# A designed minibinder against a CHRD domain-containing protein

## The target and its site

The target is a CHRD domain-containing protein from an Actinomycetes bacterium; the sequence shown may be one domain of it.

Target sequence: MSVSSGEKGERMHRRSLLAATVLAALATVGTAGARPDGGDQGTMCVHNTRLVAANETTGSTSTAKGHAQIKVQNDGAIQWKVFVLNRDGETFFAGHVHVGLVGVAGPVVLPLHLGPATTARQIRDRGESSASTTLGAAICTNPSNYYVNYHTTAFPGGAIRGQLG

The binder is a minibinder of 78 residues, with one helix and five strands.

Starting binder sequence: MKYKLKAEASGLSLNQIIEIARAAAKIADVDLMIDLNTDPDDDQLADIYFEDGDDTIGKFEVYRNDDGTATVYFYEVV

Folding the sequences together gives this model.
């Protein structure tokens, strides 16, 4: 008995199968329509990134994974929404936006609001800053120059990281 | 990464949306990462990420409606 499935075909199949399954399910159980979306009015840019150890420059072996969204408003305010799944209970003590290209560690440009050090399994960091009137525009123009990361006691230089662009 | 909106549906409960996500992830053989929002002042109820190994391939964004039901937006990563 021979196996003839290609690895490339299986990955494309998963994406297509996810989309088809979701579309079919939503069509059968929900009412089609849109809620008015006031959340994006006045927004200059939105950047989403996945935070993983493999993107860090510290040799991090963290098993935590995260998602970060950075929104920059037209008035320059920077809003963020971060979720970290910390399944092994690592000690997180800080989160930041840094300036730095892929593979480069650079200085902090925006401290996020993690709060006290935590080993919680689920970590949420949500906030807003209007302290800089120019950083938001810089992020929107050149998002690949910036990254989000979180620091642990095991990896104080950074445990999980994602570029904004 | 960038998200492209592919579908939306309204009039659901949060639990129905989570059940849909679990079923779709199982059929597609991908993982979920579910971020339930506990802030009562925030209209967003959840973000649900569809994960294929080290890649994110899509998400649900879930919002509370005025009538107590929810609206879900399905995005694909482009």
């Amino acid at each position: 008995m021979s196996v003839s499935s290609g690895e490339k075909g299986e990955r494309m199949h998963r994406r297509s199968l996810l989309a088809a399954t979701v579309l079919a399910a939503l069509a059968t159980v929900g009412t089609a329509g849109a809620r008015p979306d006031g959340g994006d009015q006045g927004t200059m840019c939105v950047h989403n990134t996945r935070l993983v150890a493999a993107n860090e420059t510290t040799g991090s072996t963290s098993t935590a994974k995260g998602h970060a969204q950075i929104k920059v408003q037209n008035d320059g305010a920077i809003q963020w929404k971060v979720f970290v799944l910390n399944r092994d209970g690592e000690t997180f003590f800080a989160g930041h936006v840094h300036v730095g290209l892929v593979g480069v560690a650079g200085p902090v440009v925006l401290p996020l609001h993690l709060g006290p050090a935590t080993t919680a399994r689920q970590i949420r960091d949500r906030g807003e800053s209007s302290a800089s009137t120019t950083l938001g525009a810089a992020i929107c123009t050149n998002p690949s120059n910036y990254y989000v990361n979180y620091h642990t006691t095991a990896f104080p230089g950074g445990a999980i990281r994602g570029q904004l662009g | 990464m960038k998200y492209k909106l592919k579908a939306e549906a309204s009039g659901l409960s949060l639990n129905q949306i989570i059940e849909i996500a679990r079923a779709a992830a199982k059929i597609a053989d991908v993982d979920l990462m579910i971020d339930l929002n506990t802030d009562p002042d925030d209209d967003q109820l959840a973000d649900i990420y569809f994960e294929d190994g080290d890649d994110t391939i899509g998400k649900f964004e879930v919002y509370r409606n005025d009538d107590g039901t929810a609206t879900v937006y399905f995005y694909e990563v482009v």

The site on the target combines two kinds of surface. A helical stretch from Arg11 to Val29 offers leucine, alanine and valine side chains, with arginines at its start, and leads into a loop from Gly30 to Pro36. Beside it, strands present His47 to Arg50, Lys65, His67, Lys81, Phe83, Arg124 and Arg126. The site is therefore greasy in places and strongly basic in others.

The starting binder meets the greasy part with residues such as Ile20, Ile27 and Phe74, and the basic part with acids such as Asp29, Asp35, Asp47 and Asp52. Structures and binding outcomes alike are computed here, not measured, and any of them may be mistaken. Whether any of these designs really binds is unknown.

Each round below is compared with the reference, the best design so far. The first reference is the starting binder.

## 1. L5Y

This round makes one swap, L5Y, on the binder's first strand. It is predicted to be tolerated, with no real change in binding, and the reference stays as it is.

In the reference, Leu5 has no steady contact with the target. Tyr5 only grazes the target's Arg35. Elsewhere, the binder's Asp54 picks up a salt bridge with the target's Lys65. The new side chain probably changes little because it meets so little of the target.

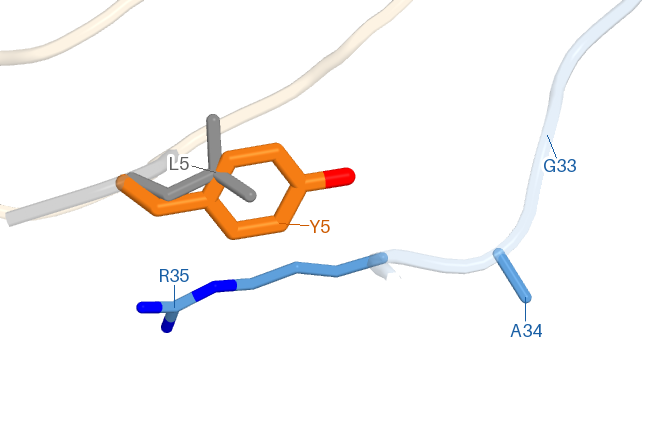
Close-up of L5Y with the old side chain in gray, the new one in orange and the target's Gly33, Ala34 and Arg35 in blue. Only one of the repeated predictions is pictured each time, with dashes for its possible hydrogen bonds; the text counts only contacts that most of the models share.

## 2. D54Q

The swap is D54Q, in the loop between the third and fourth strands. Predicted affinity is essentially unchanged, and the reference is kept.

Asp54 contacts the target through its own backbone, which hydrogen-bonds to Arg50. Gln54 keeps that bond. Since the backbone rather than the side chain makes it, losing the acid's charge plausibly costs little here.

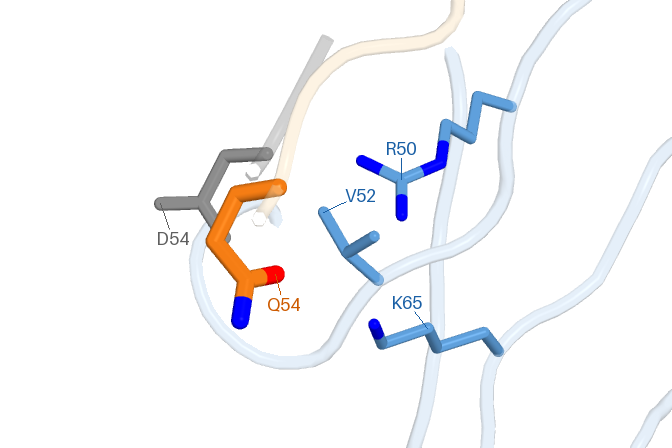
Close-up of D54Q, with the target's Arg50, Val52 and Lys65 drawn.

## 3. M1A, K4R and M33S

Three swaps come together: M1A at the start of the chain, K4R on the first strand and M33S on the second. The combination is computed to be strongly unfavorable, and the reference stands.

Met1 packs on the target's Asn48, Thr49 and Arg50; Ala1 keeps only the backbone pairing with Asn48. Met33 packs on Lys65, His67, Phe83 and Leu85, whereas Ser33 makes only slight contact with His67 and Phe83. Residue 4 has no steady contact either way. The loss of two large nonpolar side chains may explain the drop, but the round cannot divide the blame among its swaps.

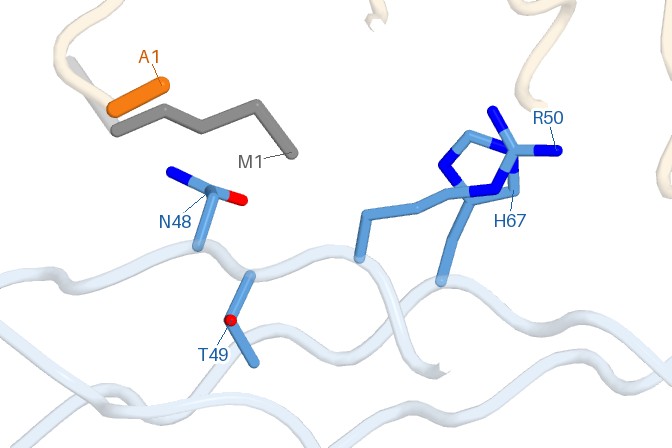
Close-up of M1A, with the target's Asn48, Thr49, Arg50 and His67 drawn.

## 4. K59D

The swap is K59D, on the fourth strand. It is predicted to be highly damaging, so the reference does not change.

Lys59 lies at the edge of the interface, lightly touching the target's Asn48 and Gln69. With Asp59, the binder no longer has a dependable predicted placement on the target. Contacts this slight do not explain so large a loss.

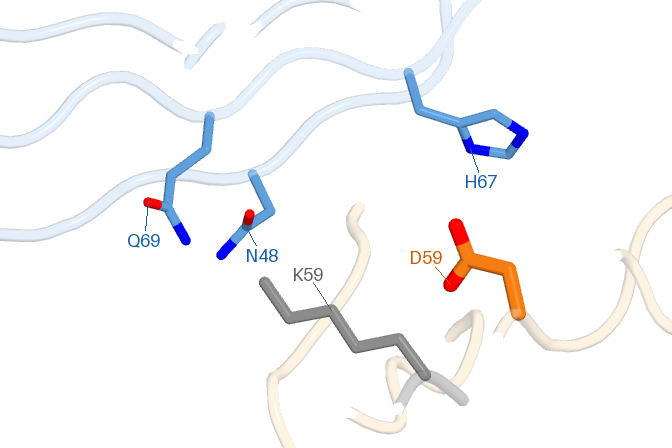
Close-up of K59D, with the target's Asn48, His67 and Gln69 drawn.

## 5. Y49S

The swap is Y49S, on the third strand. The variant is expected to be a far weaker binder, and the reference is retained.

Tyr49 packs on the target's His67. Ser49 is small and polar, and no reliable placement of the binder is predicted with it. The likely reason is the loss of a broad aromatic surface against His67.

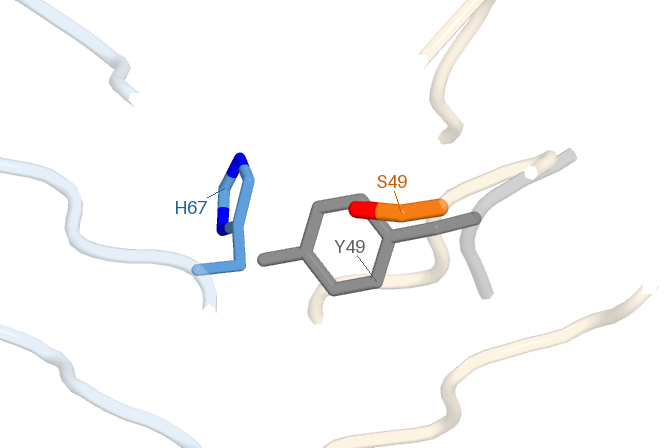
Close-up of Y49S, with the target's His67 drawn.

## 6. A7V, E51K and T56N

Three swaps are made at once: A7V on the first strand, E51K on the third and T56N on the fourth. Predicted binding is much weaker, and the reference remains in place.

Val7 gains something, packing on the target's Leu23 and Leu26 where Ala7 only brushes them. The other two positions lose out. Glu51 gives up its hydrogen bond to His67, and Lys51 has no steady contact; Thr56 packs on His67, and Asn56 does not. The whole binder also shifts, and Met1 loses its backbone bond to Asn48. Putting a positive charge into a basic area may contribute, but the three effects are not separated.

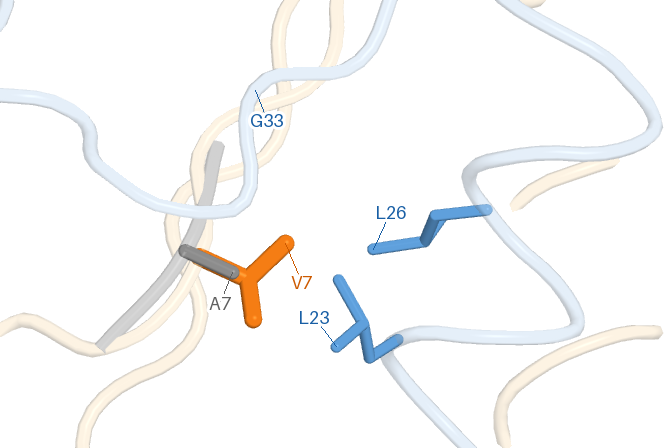
Close-up of A7V, with the old binder laid onto the new pose and the target's Leu23, Leu26 and Gly33 drawn.

## 7. E76L

The swap is E76L, on the fifth strand near the end of the chain. It is computed to be favorable, and the variant becomes the new reference, carrying Leu76 forward.

Glu76 makes only passing contact with the target's Arg15 and Ala19, and no salt bridge with the arginine is predicted. Leu76 packs on Arg15. The gain may come from a nonpolar side chain fitting this spot better than a charged one that was making little use of its charge.

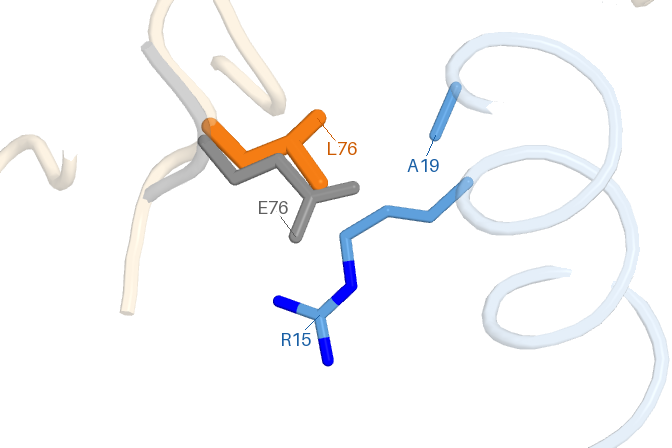
Close-up of E76L, with the target's Arg15 and Ala19 drawn.

## 8. M1Y

The swap is M1Y, at the first residue of the chain. The variant is expected to be a weaker binder than the reference, which is kept.

Met1 pairs with the target's Asn48 through the backbone and packs on Asn48, Thr49 and Arg50. Tyr1 keeps the pairing, adds another backbone hydrogen bond to Asn48 and still packs on Asn48 and Thr49, but loses its packing on Arg50. That lost contact may matter, though the added bond makes the contacts an incomplete explanation.

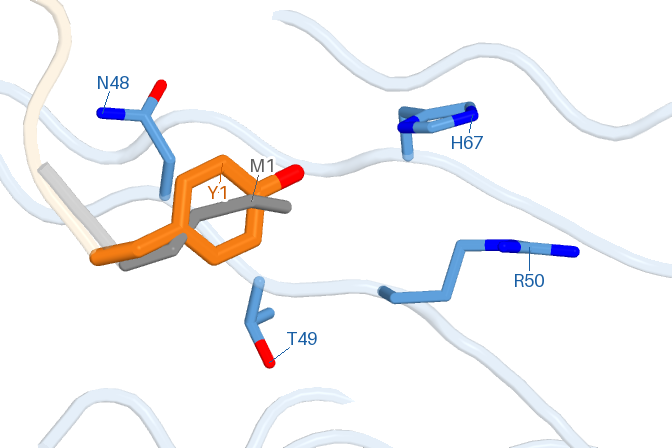
Close-up of M1Y, with the target's Asn48, Thr49, Arg50 and His67 drawn.

## 9. L5Y

L5Y on the first strand appears again, now in the design that carries Leu76. It is predicted to be neutral, and the reference holds.

Leu5 still has no steady contact, while Tyr5 now packs on the target's Arg35. The neighboring Glu8 also gains packing on Gly33 and a hydrogen bond to the backbone of Ala34. These additions do not translate into stronger predicted binding, and the contacts do not show why.

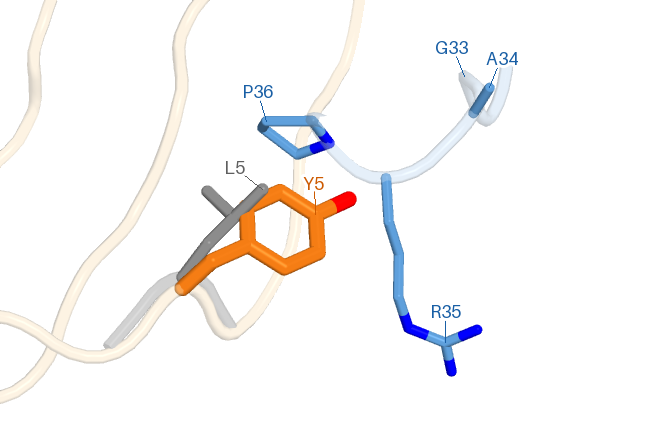
Close-up of L5Y, with the target's Gly33, Ala34, Arg35 and Pro36 drawn.

## 10. A28V

The swap is A28V, near the end of the binder's helix. It is predicted to be tolerated without a clear gain or loss, so the reference stays.

Ala28 packs on the target's Leu17 and Leu18. The larger Val28 keeps both and adds Arg14. Around it, however, Ala24 loses packing on Thr21, Ile27 on Leu17 and Val30 on Arg14. Gains and losses of contact may simply offset each other.

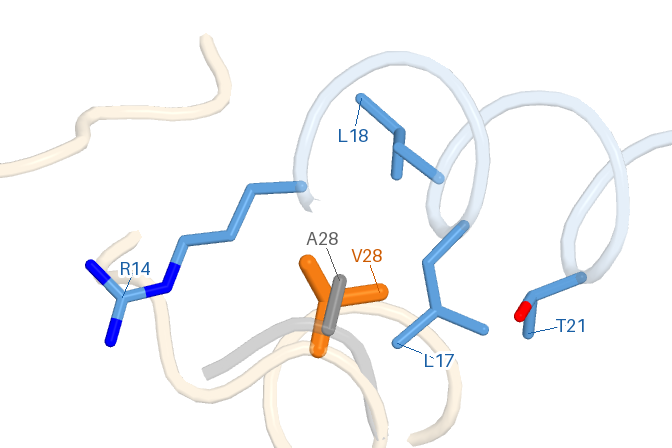
Close-up of A28V, with the target's Arg14, Leu17, Leu18 and Thr21 drawn.

## 11. D55P

The swap is D55P, at the start of the fourth strand. Predicted affinity decreases sharply, and the reference is unchanged.

Asp55 forms a salt bridge with the target's Arg11. Pro55 has no charge to offer and merely skims Arg50. Losing an acid opposite an arginine is a likely part of the cost.

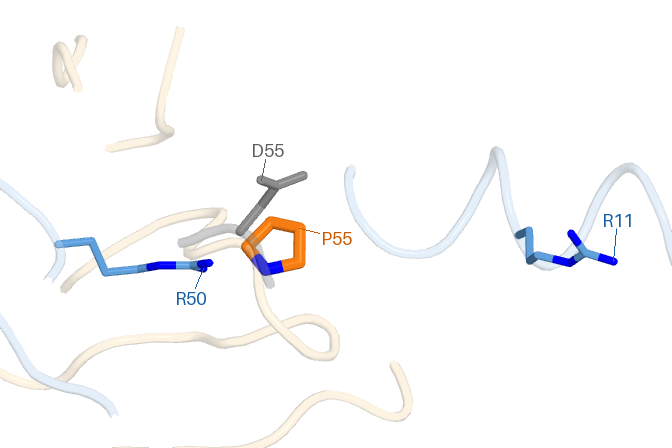
Close-up of D55P, with the target's Arg11 and Arg50 drawn.

## 12. F60Y

The swap is F60Y, on the fourth strand. It is computed to be unfavorable, and the reference is kept.

Phe60 packs on the target's Val22, and so does Tyr60. The binder's Phe74 even gains packing on Leu18. What differs is the hydroxyl group that tyrosine brings to a greasy patch, and that added polarity may be the reason for the loss.

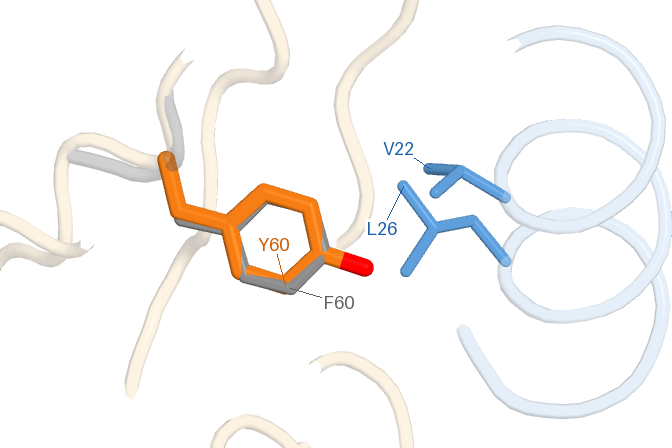
Close-up of F60Y, with the target's Val22 and Leu26 drawn.

## 13. Y49W

The swap is Y49W, on the third strand. Predicted binding is stronger, and this variant becomes the reference, now carrying both Leu76 and Trp49.

Tyr49 packs on the target's His67. Trp49 keeps that packing, adds a hydrogen bond to His67 and extends to Phe83. A larger aromatic side chain covering more of the target would account for the gain, and it agrees with the heavy predicted loss when serine takes this position.

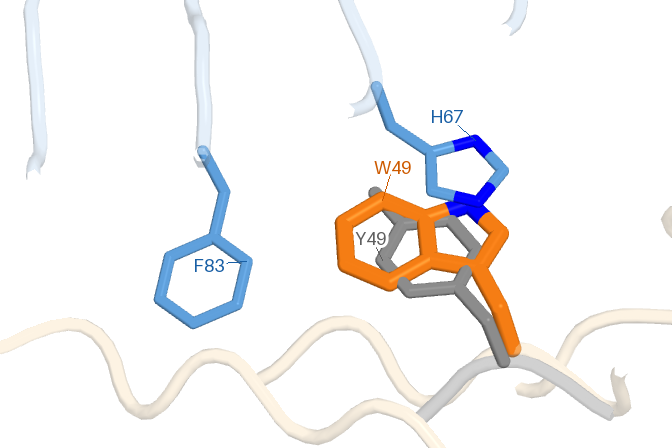
Close-up of Y49W, with the target's His67 and Phe83 drawn.

## 14. I27E

The swap is I27E, on the binder's helix. The variant is expected to bind about as well as the reference, which does not change.

Ile27 packs on the target's Leu17 and Thr21, and Glu27 packs on the same two residues. An acid might be expected to suit this spot less well than isoleucine, yet no penalty is predicted. The retained packing may be why.

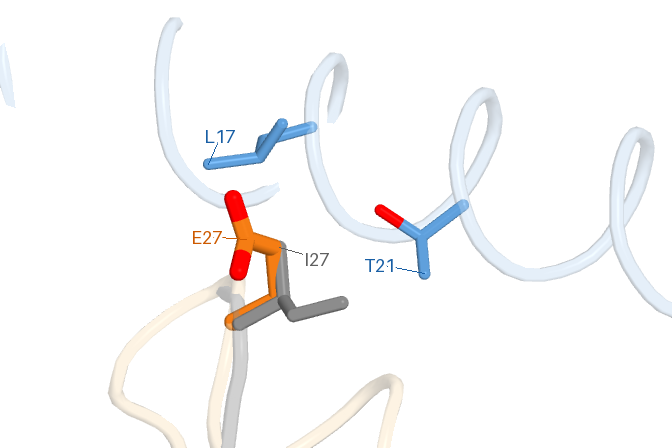
Close-up of I27E, with the target's Leu17 and Thr21 drawn.

## 15. L5Y

L5Y is made once more, now alongside Leu76 and Trp49. Predicted affinity neither rises nor falls appreciably, and the reference stays.

This time neither Leu5 nor Tyr5 has a steady contact with the target. On the helix, Ile20 loses packing on Ala25 and Ala28 loses packing on Leu17. With no contact of its own, the tyrosine has little evident means of changing binding.

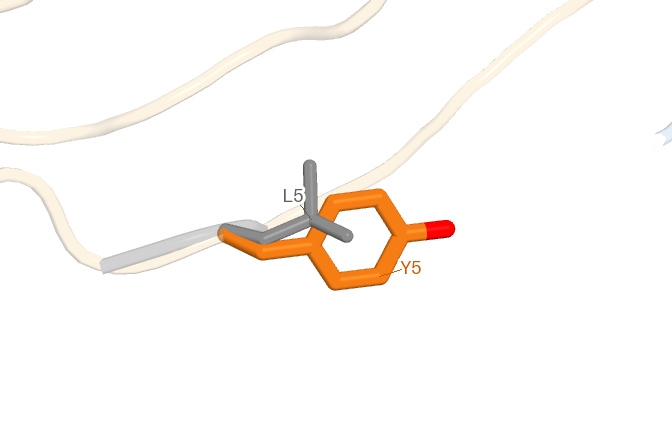
Close-up of L5Y, with no target residue close enough to be drawn.

## 16. D54Q

D54Q returns in the loop after the third strand. It is again predicted to be tolerated, with no meaningful change, and the reference is retained.

In this reference, Asp54 has a salt bridge with the target's Lys65 as well as its backbone bond to Arg50. Gln54 keeps the backbone bond and loses the salt bridge. Elsewhere, Asp42 gains a salt bridge with Arg126, which may compensate for the lost charge pairing.

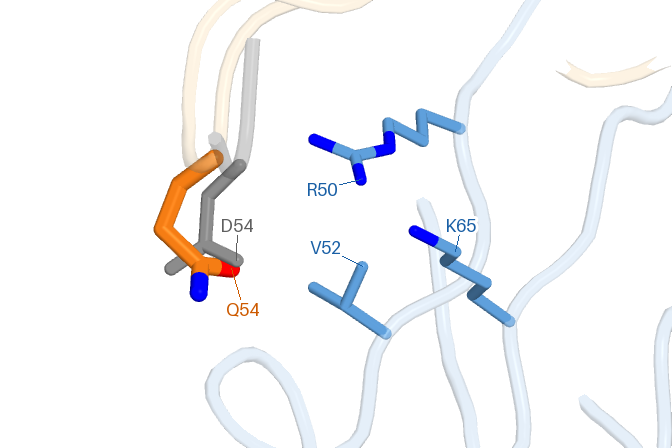
Close-up of D54Q, with the target's Arg50, Val52 and Lys65 drawn.

## 17. A7P, E51F and V72A

Three swaps are combined: A7P on the first strand, E51F on the third and V72A on the fifth. Together they are predicted to be severely damaging, and the reference stands.

Glu51 forms a salt bridge with the target's Arg50 and a hydrogen bond to His67, Val72 packs on Leu26, and Ala7 lightly touches Leu23 and Leu26. The variant has no trustworthy predicted placement, so its new contacts cannot be read. Losing the acid beside Arg50 may contribute, but no single swap can be held responsible.

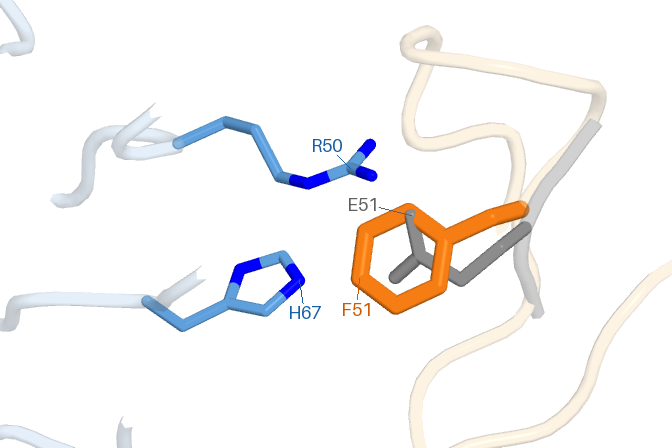
Close-up of E51F, with the variant laid onto the earlier design's pose and the target's Arg50 and His67 drawn.

## 18. L5Y, E8D and Q44N

Three swaps come together: L5Y and E8D on the first strand, and Q44N in the loop before the third. The combination is predicted to be advantageous, and all three are carried into the new reference.

Tyr5 packs on the target's Arg35 and Pro36, where Leu5 has no steady contact. Asp8 keeps the hydrogen bond that Glu8 makes to the backbone of Gly33, and also packs on that glycine. Asn44 keeps the bond to Lys81 and adds one to Arg126. Asp42 gains a salt bridge with Arg126 as well. L5Y alone is neutral in this same background, so the gain probably depends on the other swaps or on the combination; neither E8D nor Q44N is isolated.

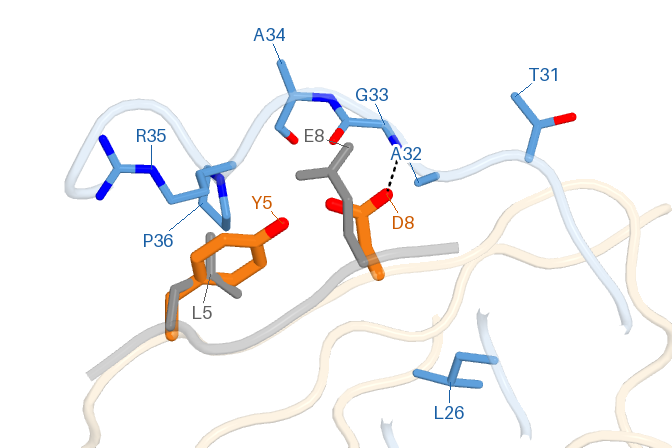
Close-up of E8D and L5Y, with the target's Leu26, Thr31, Ala32, Gly33, Ala34, Arg35 and Pro36 drawn.

## The best design

The overall best is the design from round 18, which carries L5Y, E8D, Q44N, Y49W and E76L. It is predicted to be a far stronger binder than the starting design.

Final binder sequence: MKYKYKADASGLSLNQIIEIARAAAKIADVDLMIDLNTDPDDDNLADIWFEDGDDTIGKFEVYRNDDGTATVYFYLVV

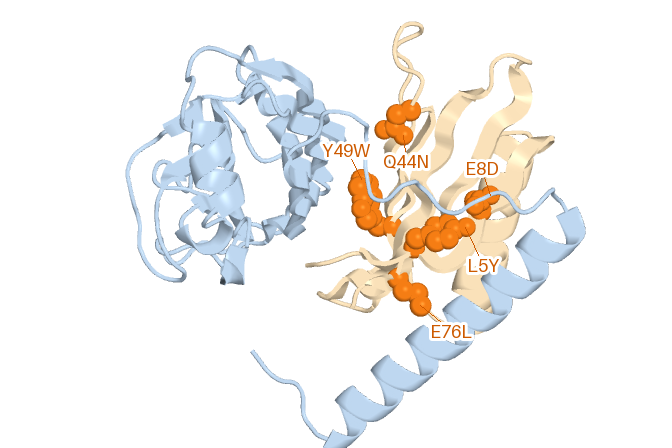
The whole final complex, with the target in pale blue, the binder in pale orange and the side chains that differ from the start as orange spheres.

## What this target wants from a binder

The predictions favor a large aromatic side chain at binder position 49, facing the target's His67 and Phe83. Tryptophan is preferred to tyrosine, and serine is strongly disfavored. At position 76, beside Arg15 and Ala19, they favor leucine over glutamate: being near an arginine does not by itself make an acid the better choice. Position 60, against Val22, prefers phenylalanine to tyrosine, and position 1 prefers methionine to tyrosine.

Charge matters where it is well placed. Asp55, paired with Arg11, is best kept, although proline is the only replacement tried there. Lys59 is much preferred to aspartate, for reasons the contacts leave open. Glu51 faces Arg50 and His67, and both combinations that replace it fare far worse, but it is never changed alone. The same doubt covers Met33, whose broad packing disappears in a damaging combination.

Other positions are forgiving. Residue 54 accepts glutamine, residue 28 accepts valine and residue 27 accepts glutamate, all without a clear predicted change. Tyrosine at position 5 is neutral alone and appears in a gain only with Asp8 and Asn44, so those three are best treated as a set.

Overall, the predictions favor broad nonpolar or aromatic contact on the greasy parts of the site and acids kept where they pair with its arginines. They advise against small polar replacements for large buried contacts, and against assuming that every added contact strengthens binding.